Engineer: The target is a DUF1870 domain-containing protein from Halomonadaceae, possibly a single domain of it, and the site is a mostly helical surface. The binder is a 125-residue nanobody.

Target sequence: MNAKELQALRKMLMLDVSEAAEIIGGVSKRSWQYWEAGRSPVPDDVEDKMLGLLTQRQYLMDEIEAKLDKEGDTISVPFYVHHAEFSEANPGKGILPWRISQSVAAELYANNLVNLK

Starting nanobody: AVQLQASGGGFVQPGGSLRLSCAASGFTDSITAVGWFRQAPGKEREFVSAITSLFGSTFYADSVKGRFTISRDNSKNTVYLQMNSLRAEDTATYYCAAIRVLRTPITDESAYDYWGQGTQVTVSS

Predicted complex (target, then binder):
Amino acid sequence: MNAKELQALRKMLMLDVSEAAEIIGGVSKRSWQYWEAGRSPVPDDVEDKMLGLLTQRQYLMDEIEAKLDKEGDTISVPFYVHHAEFSEANPGKGILPWRISQSVAAELYANNLVNLK
Amino acid sequence: AVQLQASGGGFVQPGGSLRLSCAASGFTDSITAVGWFRQAPGKEREFVSAITSLFGSTFYADSVKGRFTISRDNSKNTVYLQMNSLRAEDTATYYCAAIRVLRTPITDESAYDYWGQGTQVTVSS
């Protein structure tokens, strides 16, 4: 994984640099910025974690799309602008589930599959 | 390291039910999915069911779909497999296993980094 690929995937997951650095990298924001700038190579364990999150994102996409097929009509999926709203509706879930839920909801809306609420 | 303890196996008549438990201990924050596999005498180990940690997405082998239900209790670090409408062909040793980084398909046994000891399920004919 090169620097541009790391940055592209972080943005696709809707993660801020500080969130990605802490939760995925276990490093400072500055260390993560060096990876995205191409000043230091992306560690293999960070690449593995990023690609694993995309797999879980795809499983969530597949699950929601299967529900759309069964219900037949346009459905609304929640888009939680703030983490506090997500946490209230999803007790015990942290930043990663919140950000991935935003990413999934946005893609489904952009594909004309759902409305956002 | 993570340790997995499978329990709840036993003897049951056809049409009966059992609930298996997989309790995780140790460095459990590293786990991204838990799965159940089974191995009957003279057969290869096969995928049964799995559940992911972030979203609780569930997966089932075709042979058990509609009869088995996987669930997770995060407060106890425990995954359950509710097995209903049991058949003679469900007789096997059941293993729970855990994935650290979910990059390989969740149904592939090579995806699983940690393995528990098995629990025997016997469905009398």

Analyst: All structures and binding effects here are model predictions, so experiments might show something different. Numbering runs sequentially along each chain, with no antibody scheme.

Engineer: The starting nanobody has no reliable placement on the target, so its CDR3 residue Leu102 has no assignable contacts. Does L102I improve recognition?

Analyst: No, predicted recognition worsens, and the start remains the working design. This variant also lacks a dependable pose, so contacts cannot explain the drop.

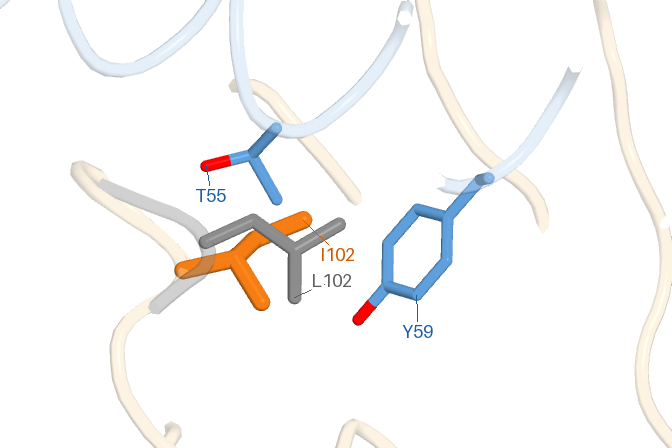
L102I near target Thr55 and Tyr59, with the old binder laid onto the new pose, the old side chain gray, the new one orange and target residues blue. Only one of the repeated predictions is pictured each time, with dashes for its possible hydrogen bonds; the text goes by what most predictions agree on, which may be fewer bonds.

Engineer: Next door, binder Arg103 likewise has no defined partners. Would the R103S variant bind better or worse than the working design?

Analyst: Worse, by prediction, so arginine stays. Serine gives up a long, positively charged side chain, but with the placement still uncertain, I cannot name a lost interaction.

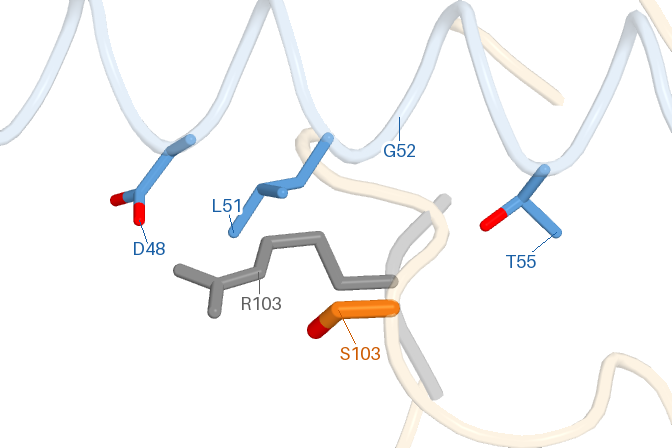
R103S with target Asp48, Leu51, Gly52 and Thr55.

Engineer: The contacts of Thr104, in the same binder loop, are also unknown. Is T104G tolerated without loss of affinity?

Analyst: Yes, and predicted affinity even improves, so T104G enters the working design. The nanobody now takes a defined pose, in which Gly104 only grazes target Tyr59. Glycine allows backbone angles that threonine disfavors, so the benefit may come from letting CDR3 adopt a shape that fits.

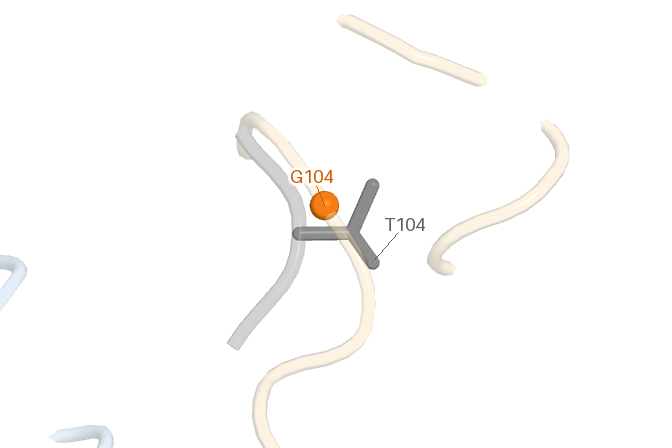
T104G with the old binder laid onto the new pose and no target residue close enough to draw.

Engineer: In that pose, Ile106 of the binder's CDR3 rests against target Tyr59. What is the expected outcome of I106E?

Analyst: Probably greatly diminished binding, so isoleucine stays. The variant has no reliable placement. Glutamate likely makes a poor substitute for a hydrocarbon against the aromatic ring, and nearby target Asp62 may repel its charge.

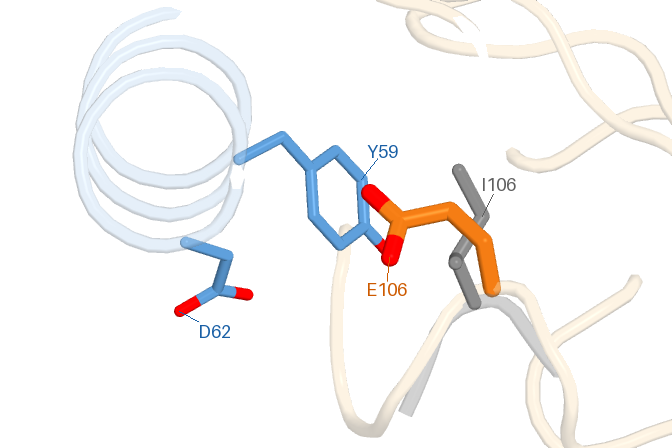
I106E laid onto the earlier design's pose, beside target Tyr59 and Asp62.

Engineer: In CDR2, binder Ser57 lies against target Glu63 and hydrogen-bonds to it. Does S57F confer improved recognition?

Analyst: No, modelled recognition worsens sharply, and serine is kept. No convincing complex emerges. Phenylalanine removes the hydroxyl and probably crowds a charged group that is better served by a small polar partner.

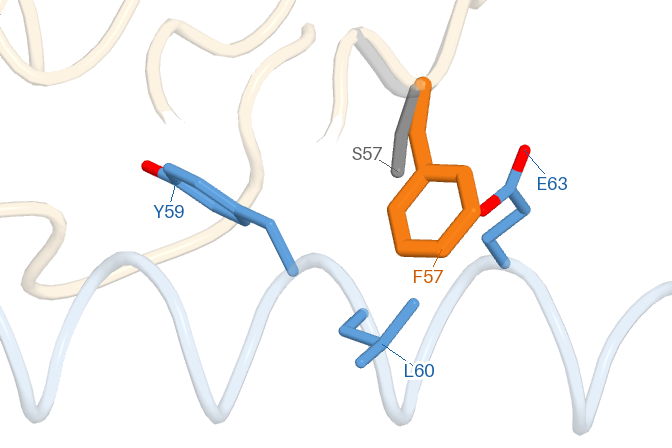
S57F laid onto the earlier design's pose, with target Tyr59, Leu60 and Glu63.

Engineer: Binder Arg100, in CDR3, forms a salt bridge with target Asp48. Would R100L bind better or worse?

Analyst: It is predicted to bind worse than the working design, which keeps Arg100. The pose becomes uncertain. Leucine cannot pair with a carboxylate, which suggests that the salt bridge helps hold the loop on the target.

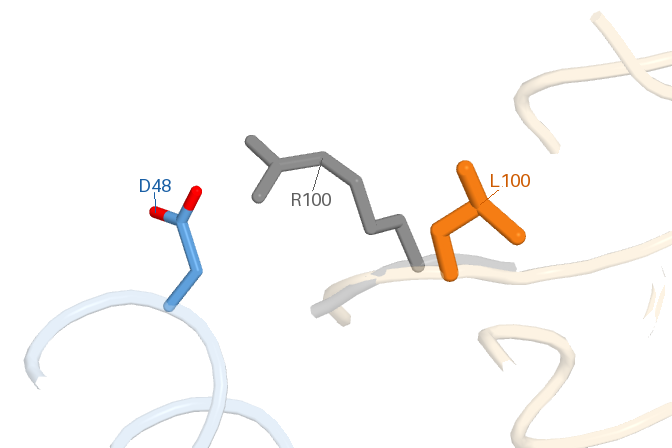
R100L beside target Asp48.

Engineer: Ala33 in the binder's CDR1 just brushes target Tyr59. Is A33L tolerated without loss of affinity?

Analyst: No, much of the predicted affinity is lost, so alanine remains. The variant has no trustworthy pose. A light contact need not mean spare room, and leucine may be too large for this space.

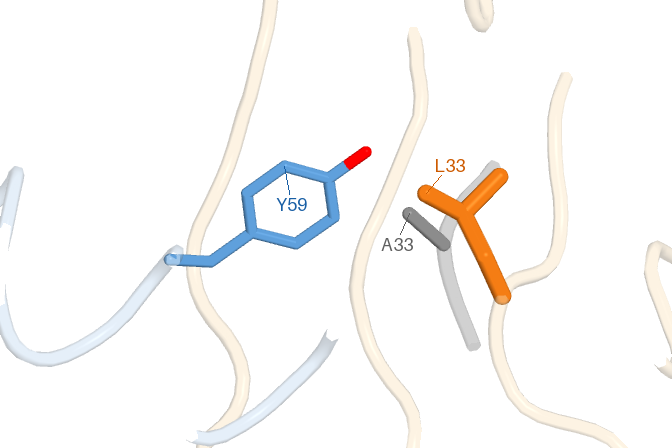
A33L beside target Tyr59.

Engineer: Binder Leu54, in CDR2, nestles against target Gln56 and Pro97, with a backbone hydrogen bond to Gln56. What should we expect from L54Q?

Analyst: Probably diminished binding, and leucine is retained. The model no longer places the nanobody with confidence. Glutamine could still make a backbone bond, so the likelier cost is putting a polar amide where nonpolar packing against proline is useful.

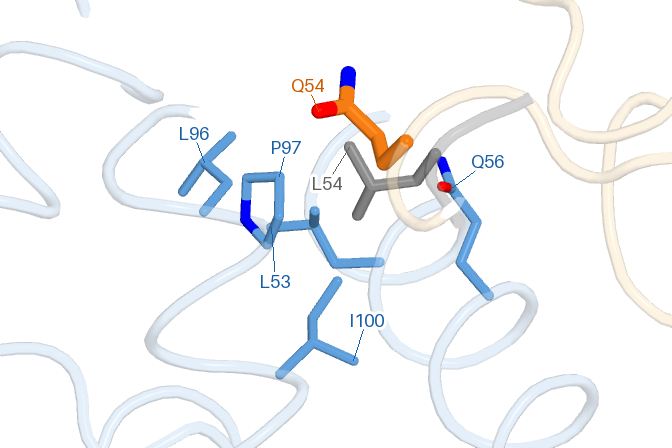
L54Q among target Leu53, Gln56, Leu96, Pro97 and Ile100.

Engineer: Its neighbor, binder Ser53, also hydrogen-bonds to target Gln56. Does S53T improve recognition?

Analyst: Yes, predicted recognition improves, and S53T joins T104G in the working design. Thr53 keeps the hydrogen bond, while binder Thr32 gains packing against the same glutamine. Threonine preserves the hydroxyl and adds a methyl group, which may steady the loops around target Gln56.

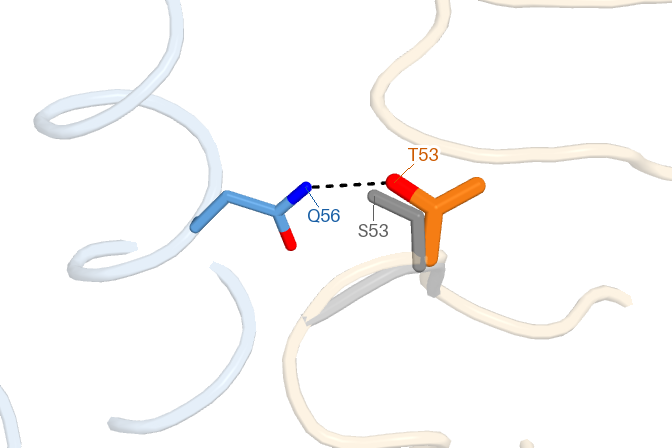
S53T beside target Gln56.

Engineer: The binder's Phe59, in CDR2, lies across the target's Tyr59, Asp62 and Glu63. Would F59V bind better or worse than the working design?

Analyst: Far worse, according to the prediction, so phenylalanine stays. The variant has no settled position on the target. Valine is hydrophobic too, but probably too short to cover the stretch of helix that the ring spans.

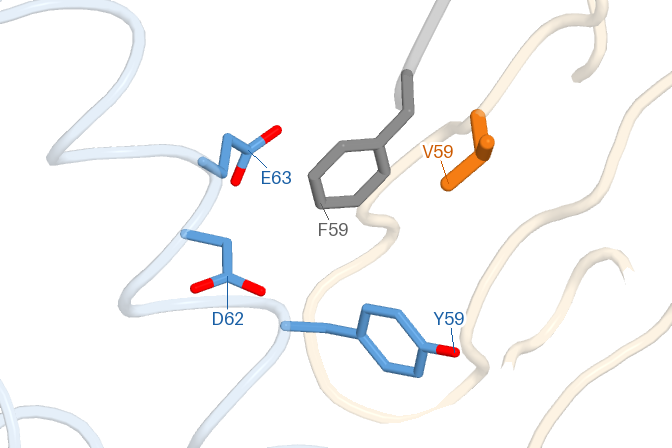
F59V with target Tyr59, Asp62 and Glu63.

Engineer: Binder Ala33 still makes only glancing contact with target Tyr59. Is A33Y tolerated?

Analyst: No, computed affinity falls steeply, and alanine is kept. Again there is no reliable pose. With both leucine and tyrosine faring badly, the simplest inference is that this position has little room for bulk, whether aliphatic or aromatic.

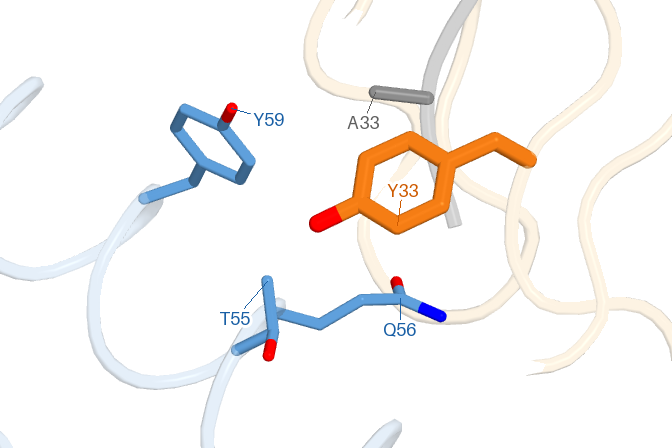
A33Y with target Thr55, Gln56 and Tyr59.

Engineer: Also in CDR1, binder Thr32 contacts target Gly52, Thr55 and Gln56, and has a backbone hydrogen bond to Gln56. What is the expected outcome of T32Q?

Analyst: Probably much weaker binding, so threonine stays. The pose shifts, and Gln32 retains only the Gly52 contact. Binder Thr53 loses its hydrogen bond to target Gln56, while binder Leu54 and Ser57 lose their packing against target Gln56 and Glu63, respectively. In exchange, binder Val101 touches target Asp48, and binder Arg103 forms a salt bridge with Asp48 and leans on target Leu51. The longer side chain seems to displace the nanobody, with the CDR3 gains failing to repay the losses in the other loops.

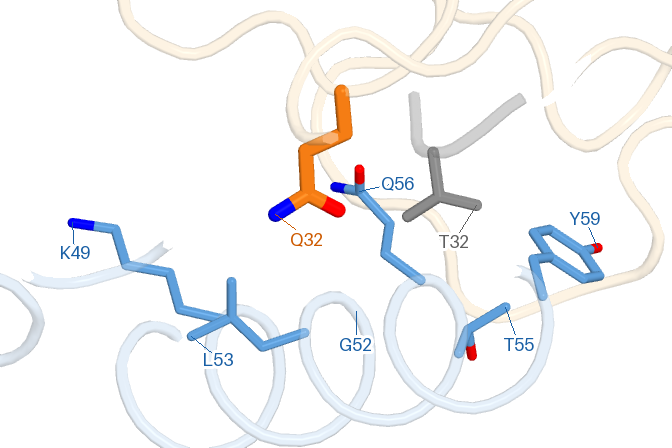
T32Q among target Lys49, Gly52, Leu53, Thr55, Gln56 and Tyr59.

Engineer: Back in CDR3, binder Ile106 sits against target Tyr59. Does I106W confer improved recognition?

Analyst: No; predicted recognition is about the same, and the working design keeps isoleucine. Trp106 maintains the packing and adds a hydrogen bond to target Asp62. Binder Thr32 and Ala33 now press against target Tyr59, and Thr32 also hydrogen-bonds to it. However, binder Ile99 loses its contact with that ring, and binder Leu54 loses its backbone bond to target Gln56. The gains and losses appear to cancel.

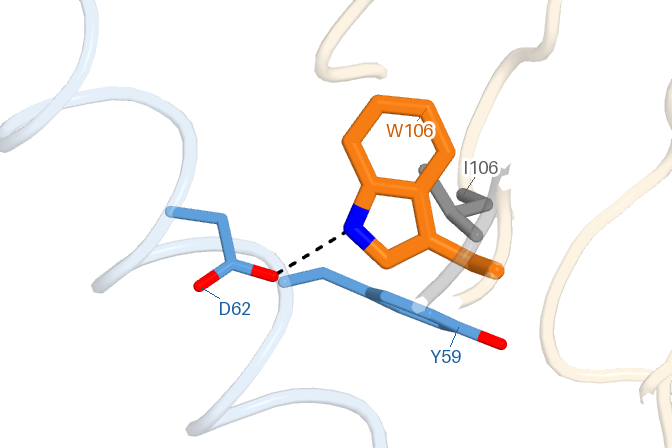
I106W with target Tyr59 and Asp62.

Engineer: Binder Thr53 holds its CDR2 hydrogen bond to target Gln56. Would T53V bind better or worse?

Analyst: Far worse in the model, so Thr53 is retained. No dependable pose remains. Valine has nearly the shape of threonine but lacks the hydroxyl. Since serine and threonine both make the bond, that hydroxyl is probably the main requirement, with threonine's methyl an added benefit.

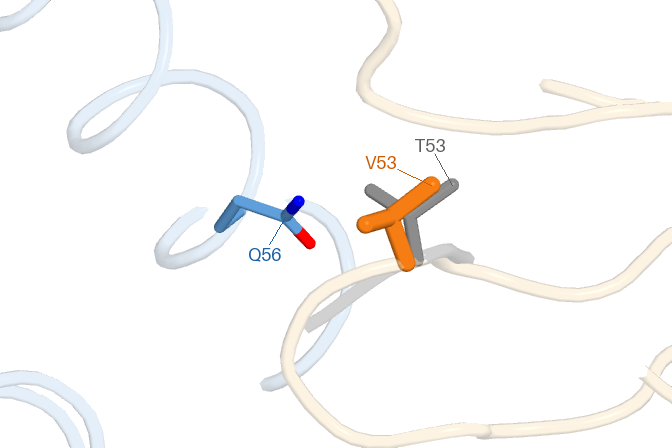
T53V beside target Gln56.

Engineer: In the working design, binder Leu102 in CDR3 touches target Thr55, Gln58 and Tyr59, with a backbone hydrogen bond to Thr55. Is L102S tolerated without loss of affinity?

Analyst: Yes, and computed affinity even improves, so L102S is carried forward. Ser102 keeps the backbone bond but gives up the packing, so contacts alone do not explain the gain. A small polar residue may let the loop sit more comfortably. That would fit the poorer result for isoleucine, although that change was made in the starting design.

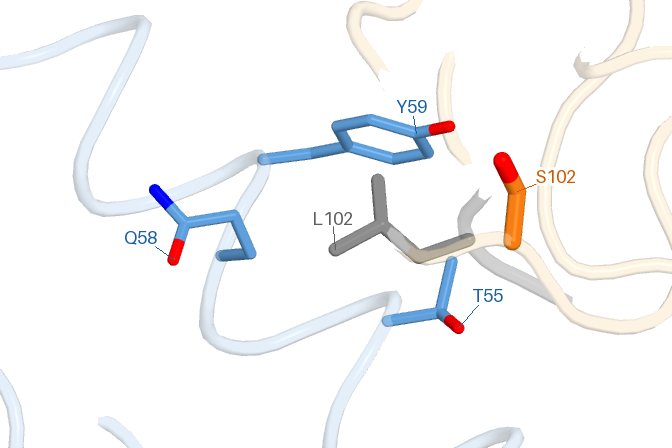
L102S with target Thr55, Gln58 and Tyr59.

Engineer: Which variant ranks highest overall?

Analyst: The one combining S53T, L102S and T104G. It is predicted to bind far better than the start, with a confidently modelled interface.

Its sequence: AVQLQASGGGFVQPGGSLRLSCAASGFTDSITAVGWFRQAPGKEREFVSAITTLFGSTFYADSVKGRFTISRDNSKNTVYLQMNSLRAEDTATYYCAAIRVSRGPITDESAYDYWGQGTQVTVSS

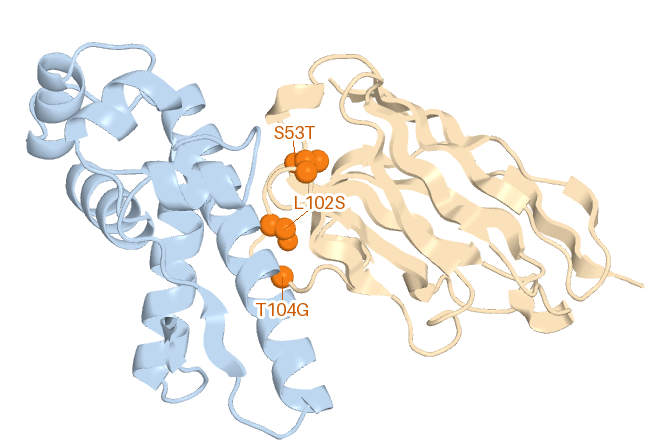
The whole final complex, with the target pale blue, the binder pale orange and the side chains that differ from the start as orange spheres.

Engineer: What does this target want from a binder?

Analyst: The predictions favor hydrogen bonding around target Gln56 and hydrophobic cover for target Tyr59. Gln56 is met by binder Thr32, a hydroxyl at position 53, preferably threonine's, and Leu54. Tyr59 is covered by binder Thr52, Phe59, Ile99 and a hydrophobic residue at 106, where isoleucine and tryptophan fare similarly. Binder Phe55 contacts target Leu60, Pro97 and Ile100, although no variant tests its contribution, or that of Thr52 or Ile99.

Around that core, the predictions favor binder Arg100 opposite target Asp48, a small hydrogen-bonding residue at binder position 57 opposite target Glu63, and serine at 102 and glycine at 104 in CDR3. On the binder, they argue against bulk at 33 or 57, the longer glutamine at 32, a polar amide at 54, a negative charge at 106, and giving up the hydroxyl at 53 or the ring at 59.